# Substitutions at the interface between a minibinder and a Paenibacillus carrier domain-containing protein

The target was a carrier domain-containing protein from Paenibacillus.

Target sequence: MNRTEWTKEHIAGYVQAQIKEQLQLEEDVAPDDELASYGMDSFASMSLVVAFETNFDIVFEDEELLFENFATLQHMVDSICGKLQP

Starting sequence of the 78-residue minibinder: SLREEIRELRERLKEYFDIVMSPFADDEDVYEEAERIFDEEDRALEAEGLSEAAIEAYADSILSEFVRLHREARRRAA

This is the structural model for those sequences.
């Protein structure tokens, strides 16, 4: 699949849906909301990594699994974009 | 106690493993590898000795292996 088909808006929508599913939230989070306050932990982070690697066909390096990269929706979108368009 | 913490953590890891790996429930290699991962990390924890740092490393190592295991199972199913 051509990577140019994945817009930032598309990626953000998917990430939002996954955050809501994993944290069992009823409402969207703001891009800069601190996800720890919604219950984000190592187990939820693992689930998100698995989902993102599967959906986008990417592999996160250990250095990319830092707390800061999963602190907010915007950080996760930026990380995915970086793996898709280096 | 630290022993209670590790017991509860191990139960949570097993529960989470079942949830995450449910698409591959019929994949015998997934369950065999998971058993090996727990055995290896249990043995490493015994050699290291119980401490808060060792328990944290135990959890991190197992969760990292689950990511790898899921990746491999997905490739086998493709």
């Amino acid at each position: 699949m051509n990577r140019t088909e994945w817009t930032k808006e598309h990626i953000a929508g998917y990430v939002q849906a996954q955050i809501k599913e994993q944290l069992q939230l009823e409402e969207d989070v703001a891009p800069d909301d601190e996800l720890a306050s919604y219950g984000m932990d190592s187990f939820a982070s693992m689930s998100l990594v698995v989902a993102f690697e599967t959906n986008f066909d990417i592999v996160f390096e250990d250095e990319e699994l830092l707390f800061e990269n999963f602190a907010t929706l915007q950080h996760m979108v930026d990380s995915i974009c970086g793996k898709l368009q280096p | 106690s630290l022993r209670e913490e590790i017991r509860e953590l191990r139960e949570r890891l097993k529960e989470y493993f079942d949830i995450v790996m449910s698409p591959f429930a019929d994949d015998e290699d997934v369950y065999e590898e998971a058993e090996r991962i727990f055995d290896e990390e249990d043995r490493a924890l015994e050699a290291e000795g119980l401490s808060e740092a060792a328990i944290e490393a135990y959890a991190d190592s197992i969760l990292s292996e689950f990511v790898r295991l899921h990746r491999e199972a997905r490739r086998r199913a493709a």

All structures and effects on binding described here were computed rather than measured, and reflect how a structure prediction model judged each interface.

## The target surface from D41 to V59

The first mutant, H70M, replaced a histidine in binder helix 3 that rested against target V50. Computed binding fell sharply. The mutant could not be placed reliably on the target, so contacts offered no explanation. Since methionine is ordinarily a good partner for valine, the histidine may have supplied a shape or polarity that mattered beyond hydrophobic contact.

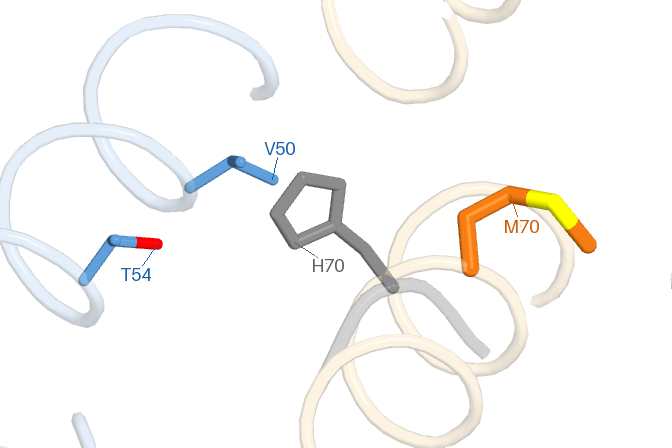
H70M overlaid on the parent's pose near target V50 and T54, with the old side chain in gray, the new one in orange and target residues in blue. Each close-up shows one of several predicted models, with close polar atoms joined by dashes; only those that persist from model to model count as bonds in the text.

In binder helix 1, R12W replaced an arginine that formed a salt bridge with target D41 and lay against target F43. The substitution was predicted to be severely damaging, and no dependable complex emerged. Tryptophan cannot pair with the aspartate's charge, and its rigid bulk may also have fitted poorly beside F43.

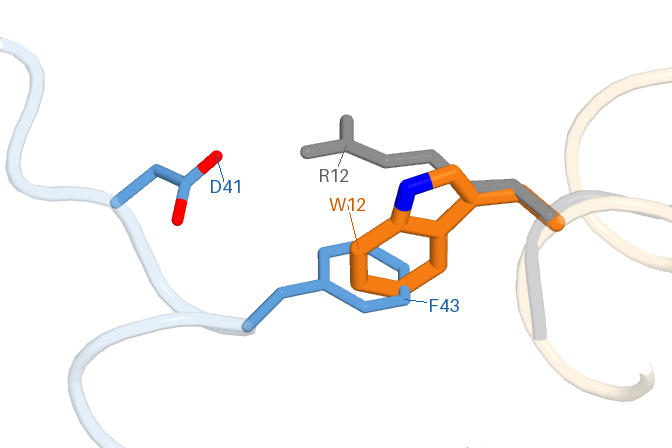
R12W superimposed on the parent's pose, with target D41 and F43.

V67M/R71K altered helix 3, where the valine touched target M46 and V49, and the arginine paired with target E53 while leaning on V59. The pair was predicted to impair binding greatly. The binder's placement became uncertain, and although a longer hydrophobic side chain or a shorter basic one could each have disturbed the fit, their effects could not be separated.

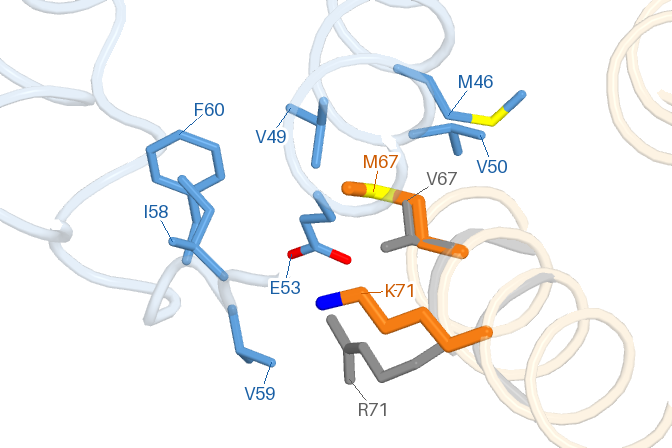
V67M/R71K laid onto the parent's pose, with target M46, V49, V50, E53, I58, V59 and F60.

F66Y added a hydroxyl to a helix 3 ring that contacted target M46. Computed binding went down steeply, and the model did not settle on a bound arrangement. One possible cause was the cost of placing a polar group in nonpolar surroundings without a hydrogen-bond partner.

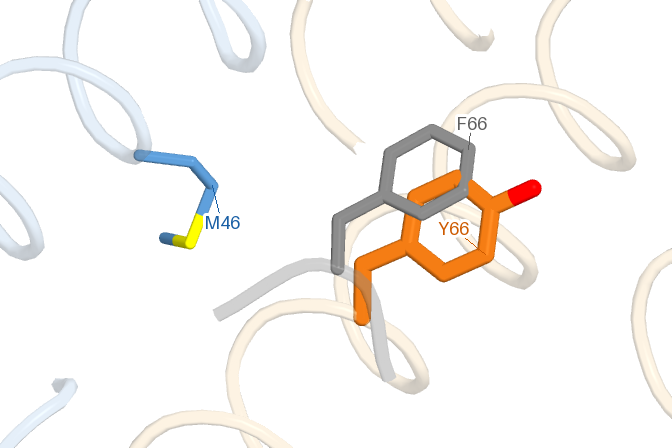
F66Y beside target M46.

R71E reversed the charge of the binder residue that engaged target E53 and V59. This was predicted to be highly damaging. There was no trustworthy complex to inspect, but glutamate would plausibly have turned the attraction to E53 into repulsion.

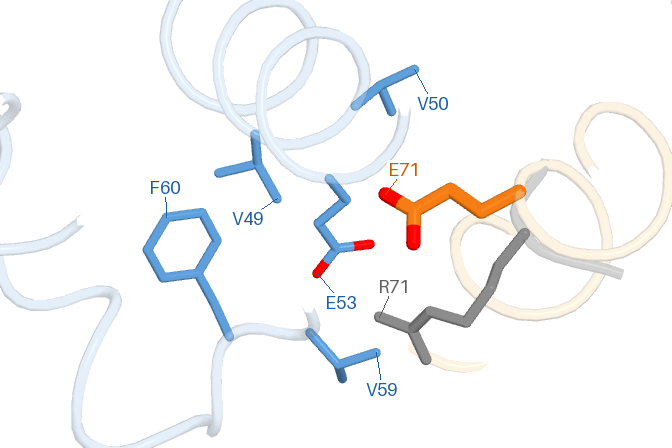
R71E overlaid on the parent's pose, with target V49, V50, E53, V59 and F60.

## The target helix bearing F43, S47 and V50

Y16F/I19R changed two positions in binder helix 1. The tyrosine lay against target F43 and M46 and hydrogen-bonded to S47 and the F43 backbone, whereas the isoleucine had no consistent contact with the target. The mutant was predicted to improve binding greatly and became the parent sequence.

Binder F16 packed against target F43, M46 and S47, and R19 now supplied a hydrogen bond to S47. Elsewhere, binder V20 reached target V50 and binder R74 formed a salt bridge with target D57, while binder V67 lost touch with target V49. Dividing packing and hydrogen bonding between two residues may have seated the binder better, although neither substitution was tested alone.

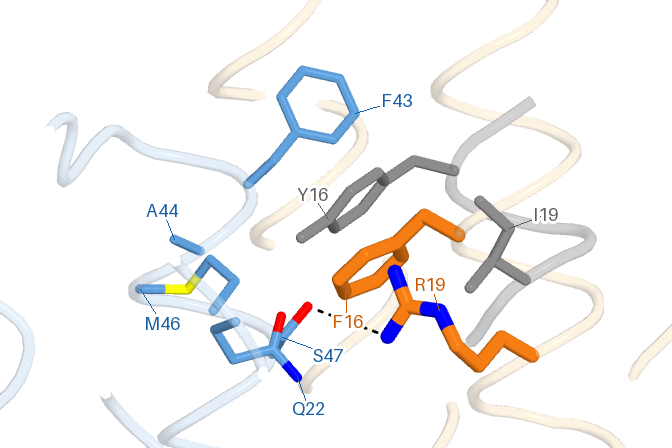
Y16F/I19R with target Q22, F43, A44, M46 and S47.

L13S/H70Q replaced the helix 1 leucine that touched target F43 and the helix 3 histidine that touched target V50. Computed binding went down relative to the new parent sequence. S13 only grazed F43, while Q70 stayed against V50. Binder R74 gained contact with target T54, but binder D60 lost a hydrogen bond to target S42, and binder R71 left target V59. Reduced cover for F43 was a plausible cause, though the glutamine may have contributed.

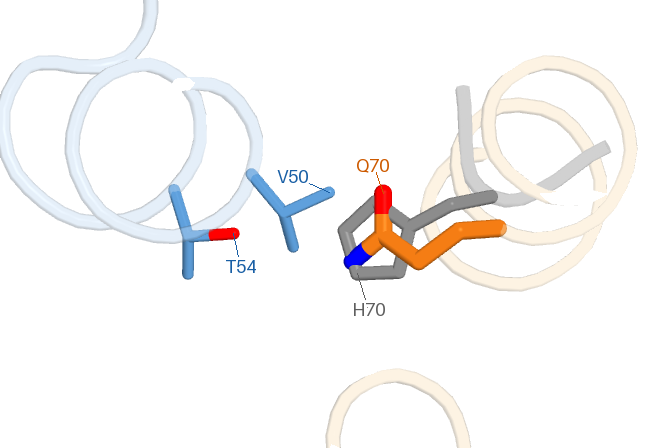
The H70Q substitution of L13S/H70Q, with target V50 and T54.

H70E put an acid in place of the same histidine next to target V50. It was predicted to impair binding severely, leaving no well-defined complex. A negative charge may have been unwelcome so near target E53. Taken with the methionine and glutamine mutants, this suggested that the site was more accepting of polar, uncharged side chains.

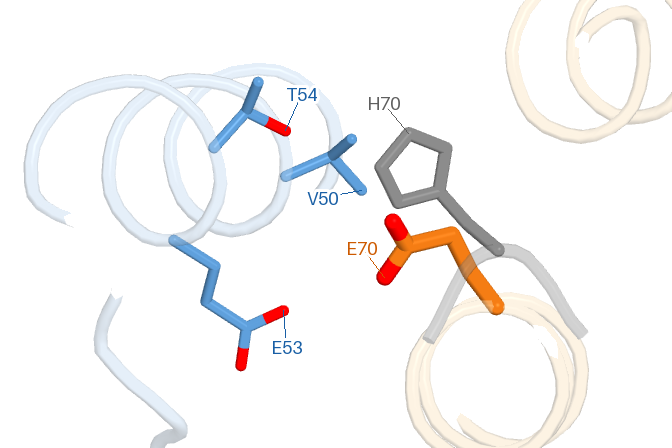
H70E with target V50, E53 and T54.

## The acidic target residues D41 and D57

R12H exchanged the binder arginine that contacted target D41 and F43 for a shorter, largely neutral residue. The change was predicted to be damaging. Histidine still touched F43 but made no salt bridge, which suggested that the charge pair contributed in its own right.

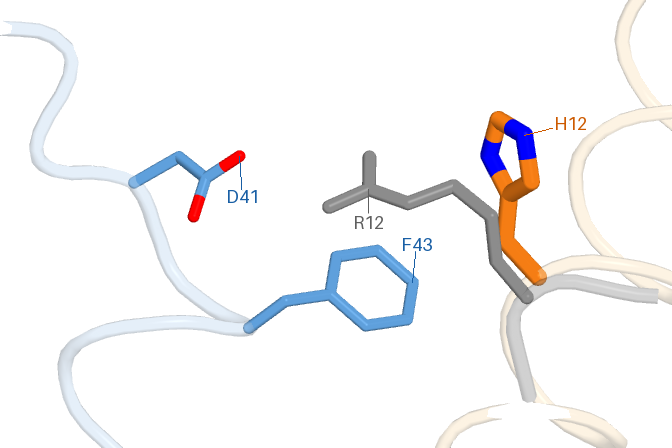
R12H beside target D41 and F43.

Near the end of binder helix 3, R74S replaced the arginine paired with target D57. Computed binding declined. Serine made no lasting contact with the target, presumably because it lacked both the reach and the charge to engage the aspartate.

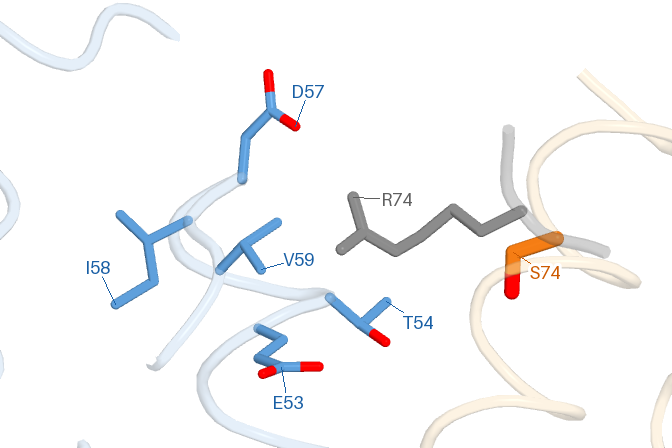
R74S with target E53, T54, D57, I58 and V59.

R74G removed the side chain of that same partner of target D57 altogether. Here computed binding dropped steeply. Glycine, like serine, made no persistent contact, so the contacts did not explain the larger penalty. Its flexible backbone may additionally have loosened the end of the helix.

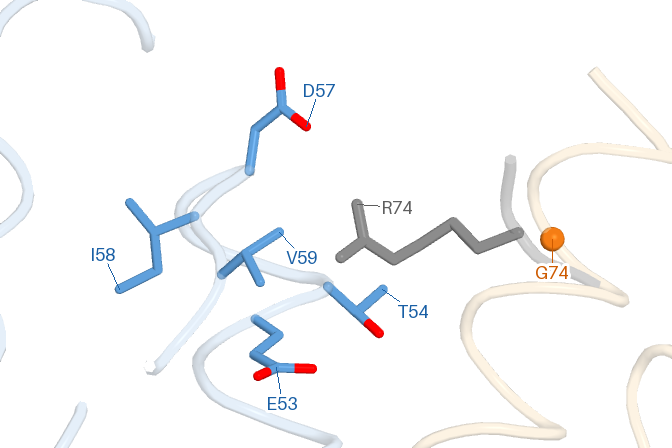
R74G with target E53, T54, D57, I58 and V59.

## Packing around target S42 and F43

L13W introduced the largest aromatic side chain where the binder's leucine met target F43. The substitution was predicted to be strongly damaging. Tryptophan touched both S42 and F43, but the hydrogen bond from binder D60 to target S42 disappeared, suggesting that the added bulk had displaced a useful interaction.

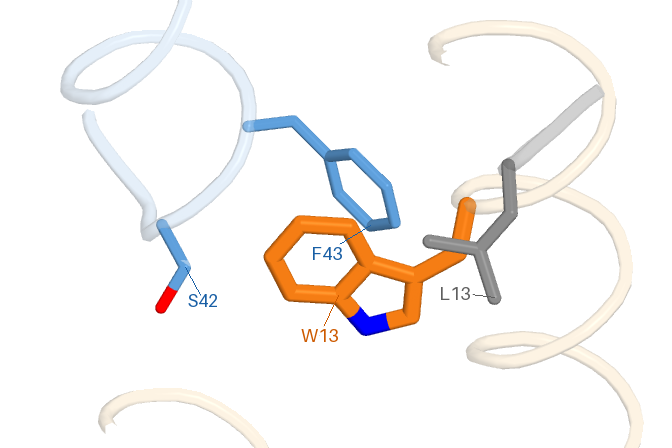
L13W beside target S42 and F43.

L13F placed a smaller ring at the same leucine contact with target F43. It was predicted to impair binding, though less than tryptophan had. Phenylalanine still lay against F43, and the contacts revealed no clear cause. The series as a whole suggested a space suited to the size and shape of leucine.

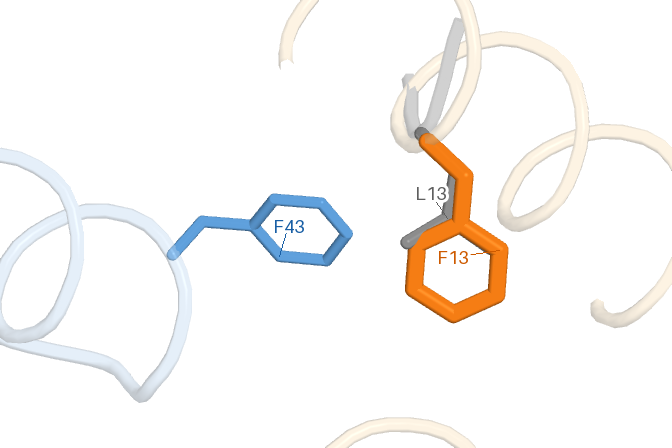
L13F beside target F43.

In binder helix 3, L63Y replaced a leucine that sat against target S42 and F43. Computed binding fell far below that of the parent sequence, and the bound position could not be established. A longer, rigid side chain with a polar tip may have been difficult to fit so close to the target helix.

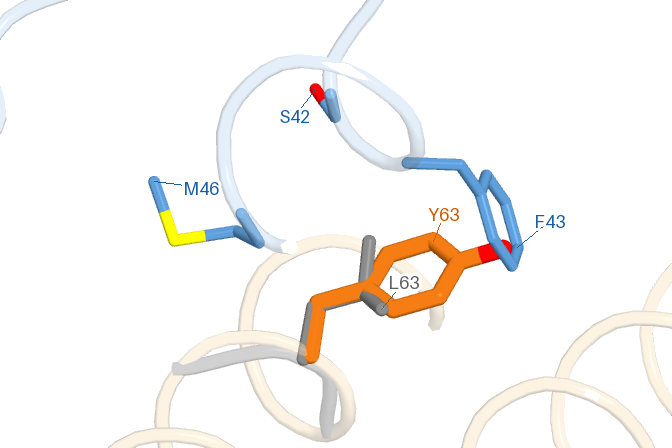
L63Y superimposed on the parent's pose, with target S42, F43 and M46.

R12E reversed the charge of the binder residue that bridged to target D41 and rested on F43. Computed binding went down. Glutamate retained the F43 contact without the salt bridge, and binder R74 picked up contact with target T54. As with histidine, the missing charge pair was the likely cost, while the heavier penalty for tryptophan, in an earlier parent sequence, pointed to an added problem of size.

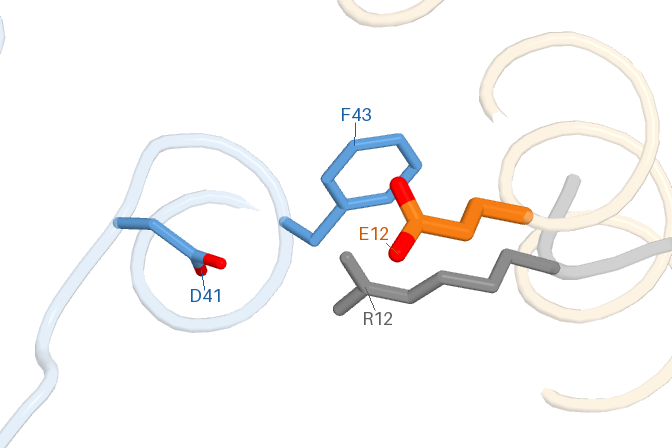
R12E with target D41 and F43.

L9T put a smaller, more polar residue in place of another helix 1 leucine that touched target F43. This was predicted to be advantageous, and the mutant became the parent sequence. T9 scarcely reached F43, and binder F16 also lost contact with that ring, while binder A59 came to lie against it. The smaller side chain may have let F43 settle more favorably toward helix 3.

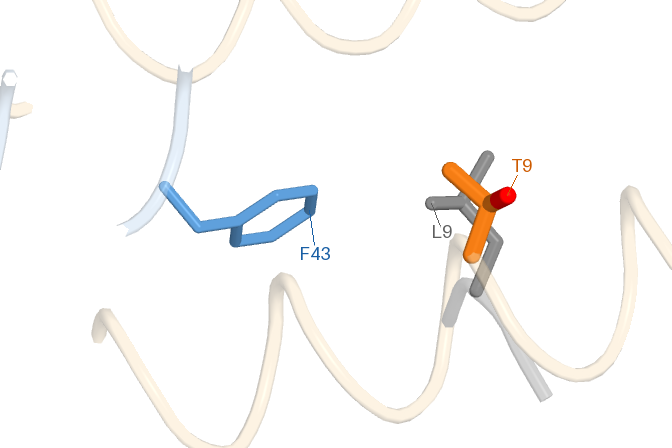
L9T beside target F43.

## The edge near target D62 and L65

S64L replaced a serine in binder helix 3 that had no regular contact with the target. The substitution was predicted to improve binding and was carried forward. Leucine only brushed target D62 and L65, which explained little. Because leucine favors helices more than serine does, it may have steadied the segment carrying binder L63 and V67.

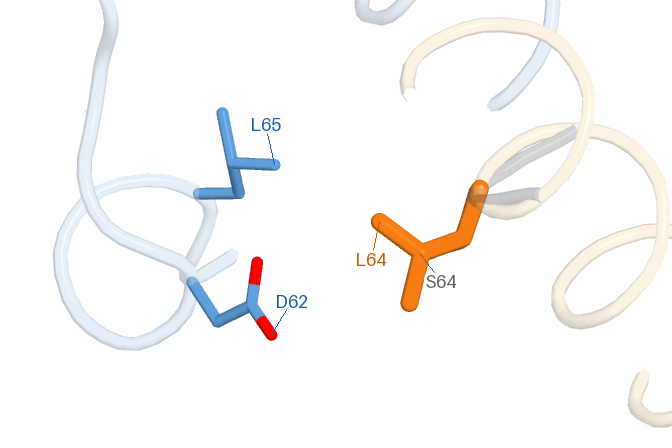
S64L with target D62 and L65.

## The interface as a whole

The best design was L9T/Y16F/I19R/S64L, with a confidently modelled interface and predicted binding far better than that of the starting sequence.

Final sequence: SLREEIRETRERLKEFFDRVMSPFADDEDVYEEAERIFDEEDRALEAEGLSEAAIEAYADSILLEFVRLHREARRRAA

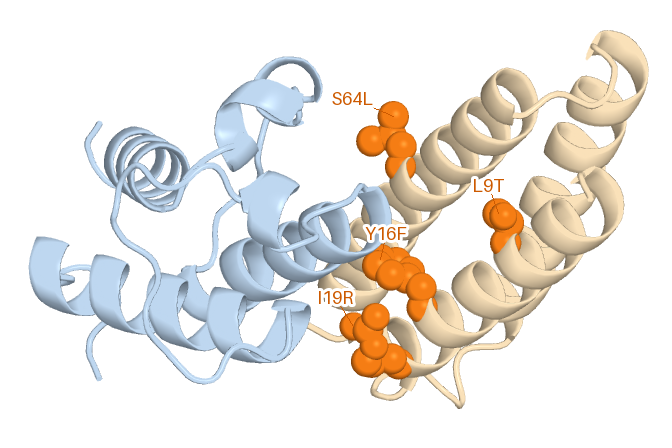
The final complex, with the target in pale blue, the binder in pale orange and the side chains that differ from the start as orange spheres.

The predictions favored a binder that covered the target's F43, M46 and V50 with closely fitted, mostly nonpolar side chains. Binder L13, A59 and L63 surrounded F43, binder F16, L63 and V67 met M46, and binder V20 and H70 met V50. Leucine was preferred at positions 13 and 63, phenylalanine over tyrosine at 66, and histidine at 70. At the margins, the smaller threonine was favored at 9 and leucine at 64.

Around this patch, the predictions favored long basic side chains facing the target's acids. Binder R12, R71 and R74 paired with target D41, E53 and D57, respectively, and R71 also hydrogen-bonded to the backbone of target F60. Binder R68 paired with target D62 and binder D60 hydrogen-bonded to target S42, although neither was varied. Binder R19, favored in combination with F16, provided the hydrogen bond to target S47.

The predictions argued against aromatic residues at binder positions 13 and 63, methionine or glutamate at 70, and giving up the arginine at 12, 71 or 74, especially for tryptophan at 12, glutamate at 71 or glycine at 74.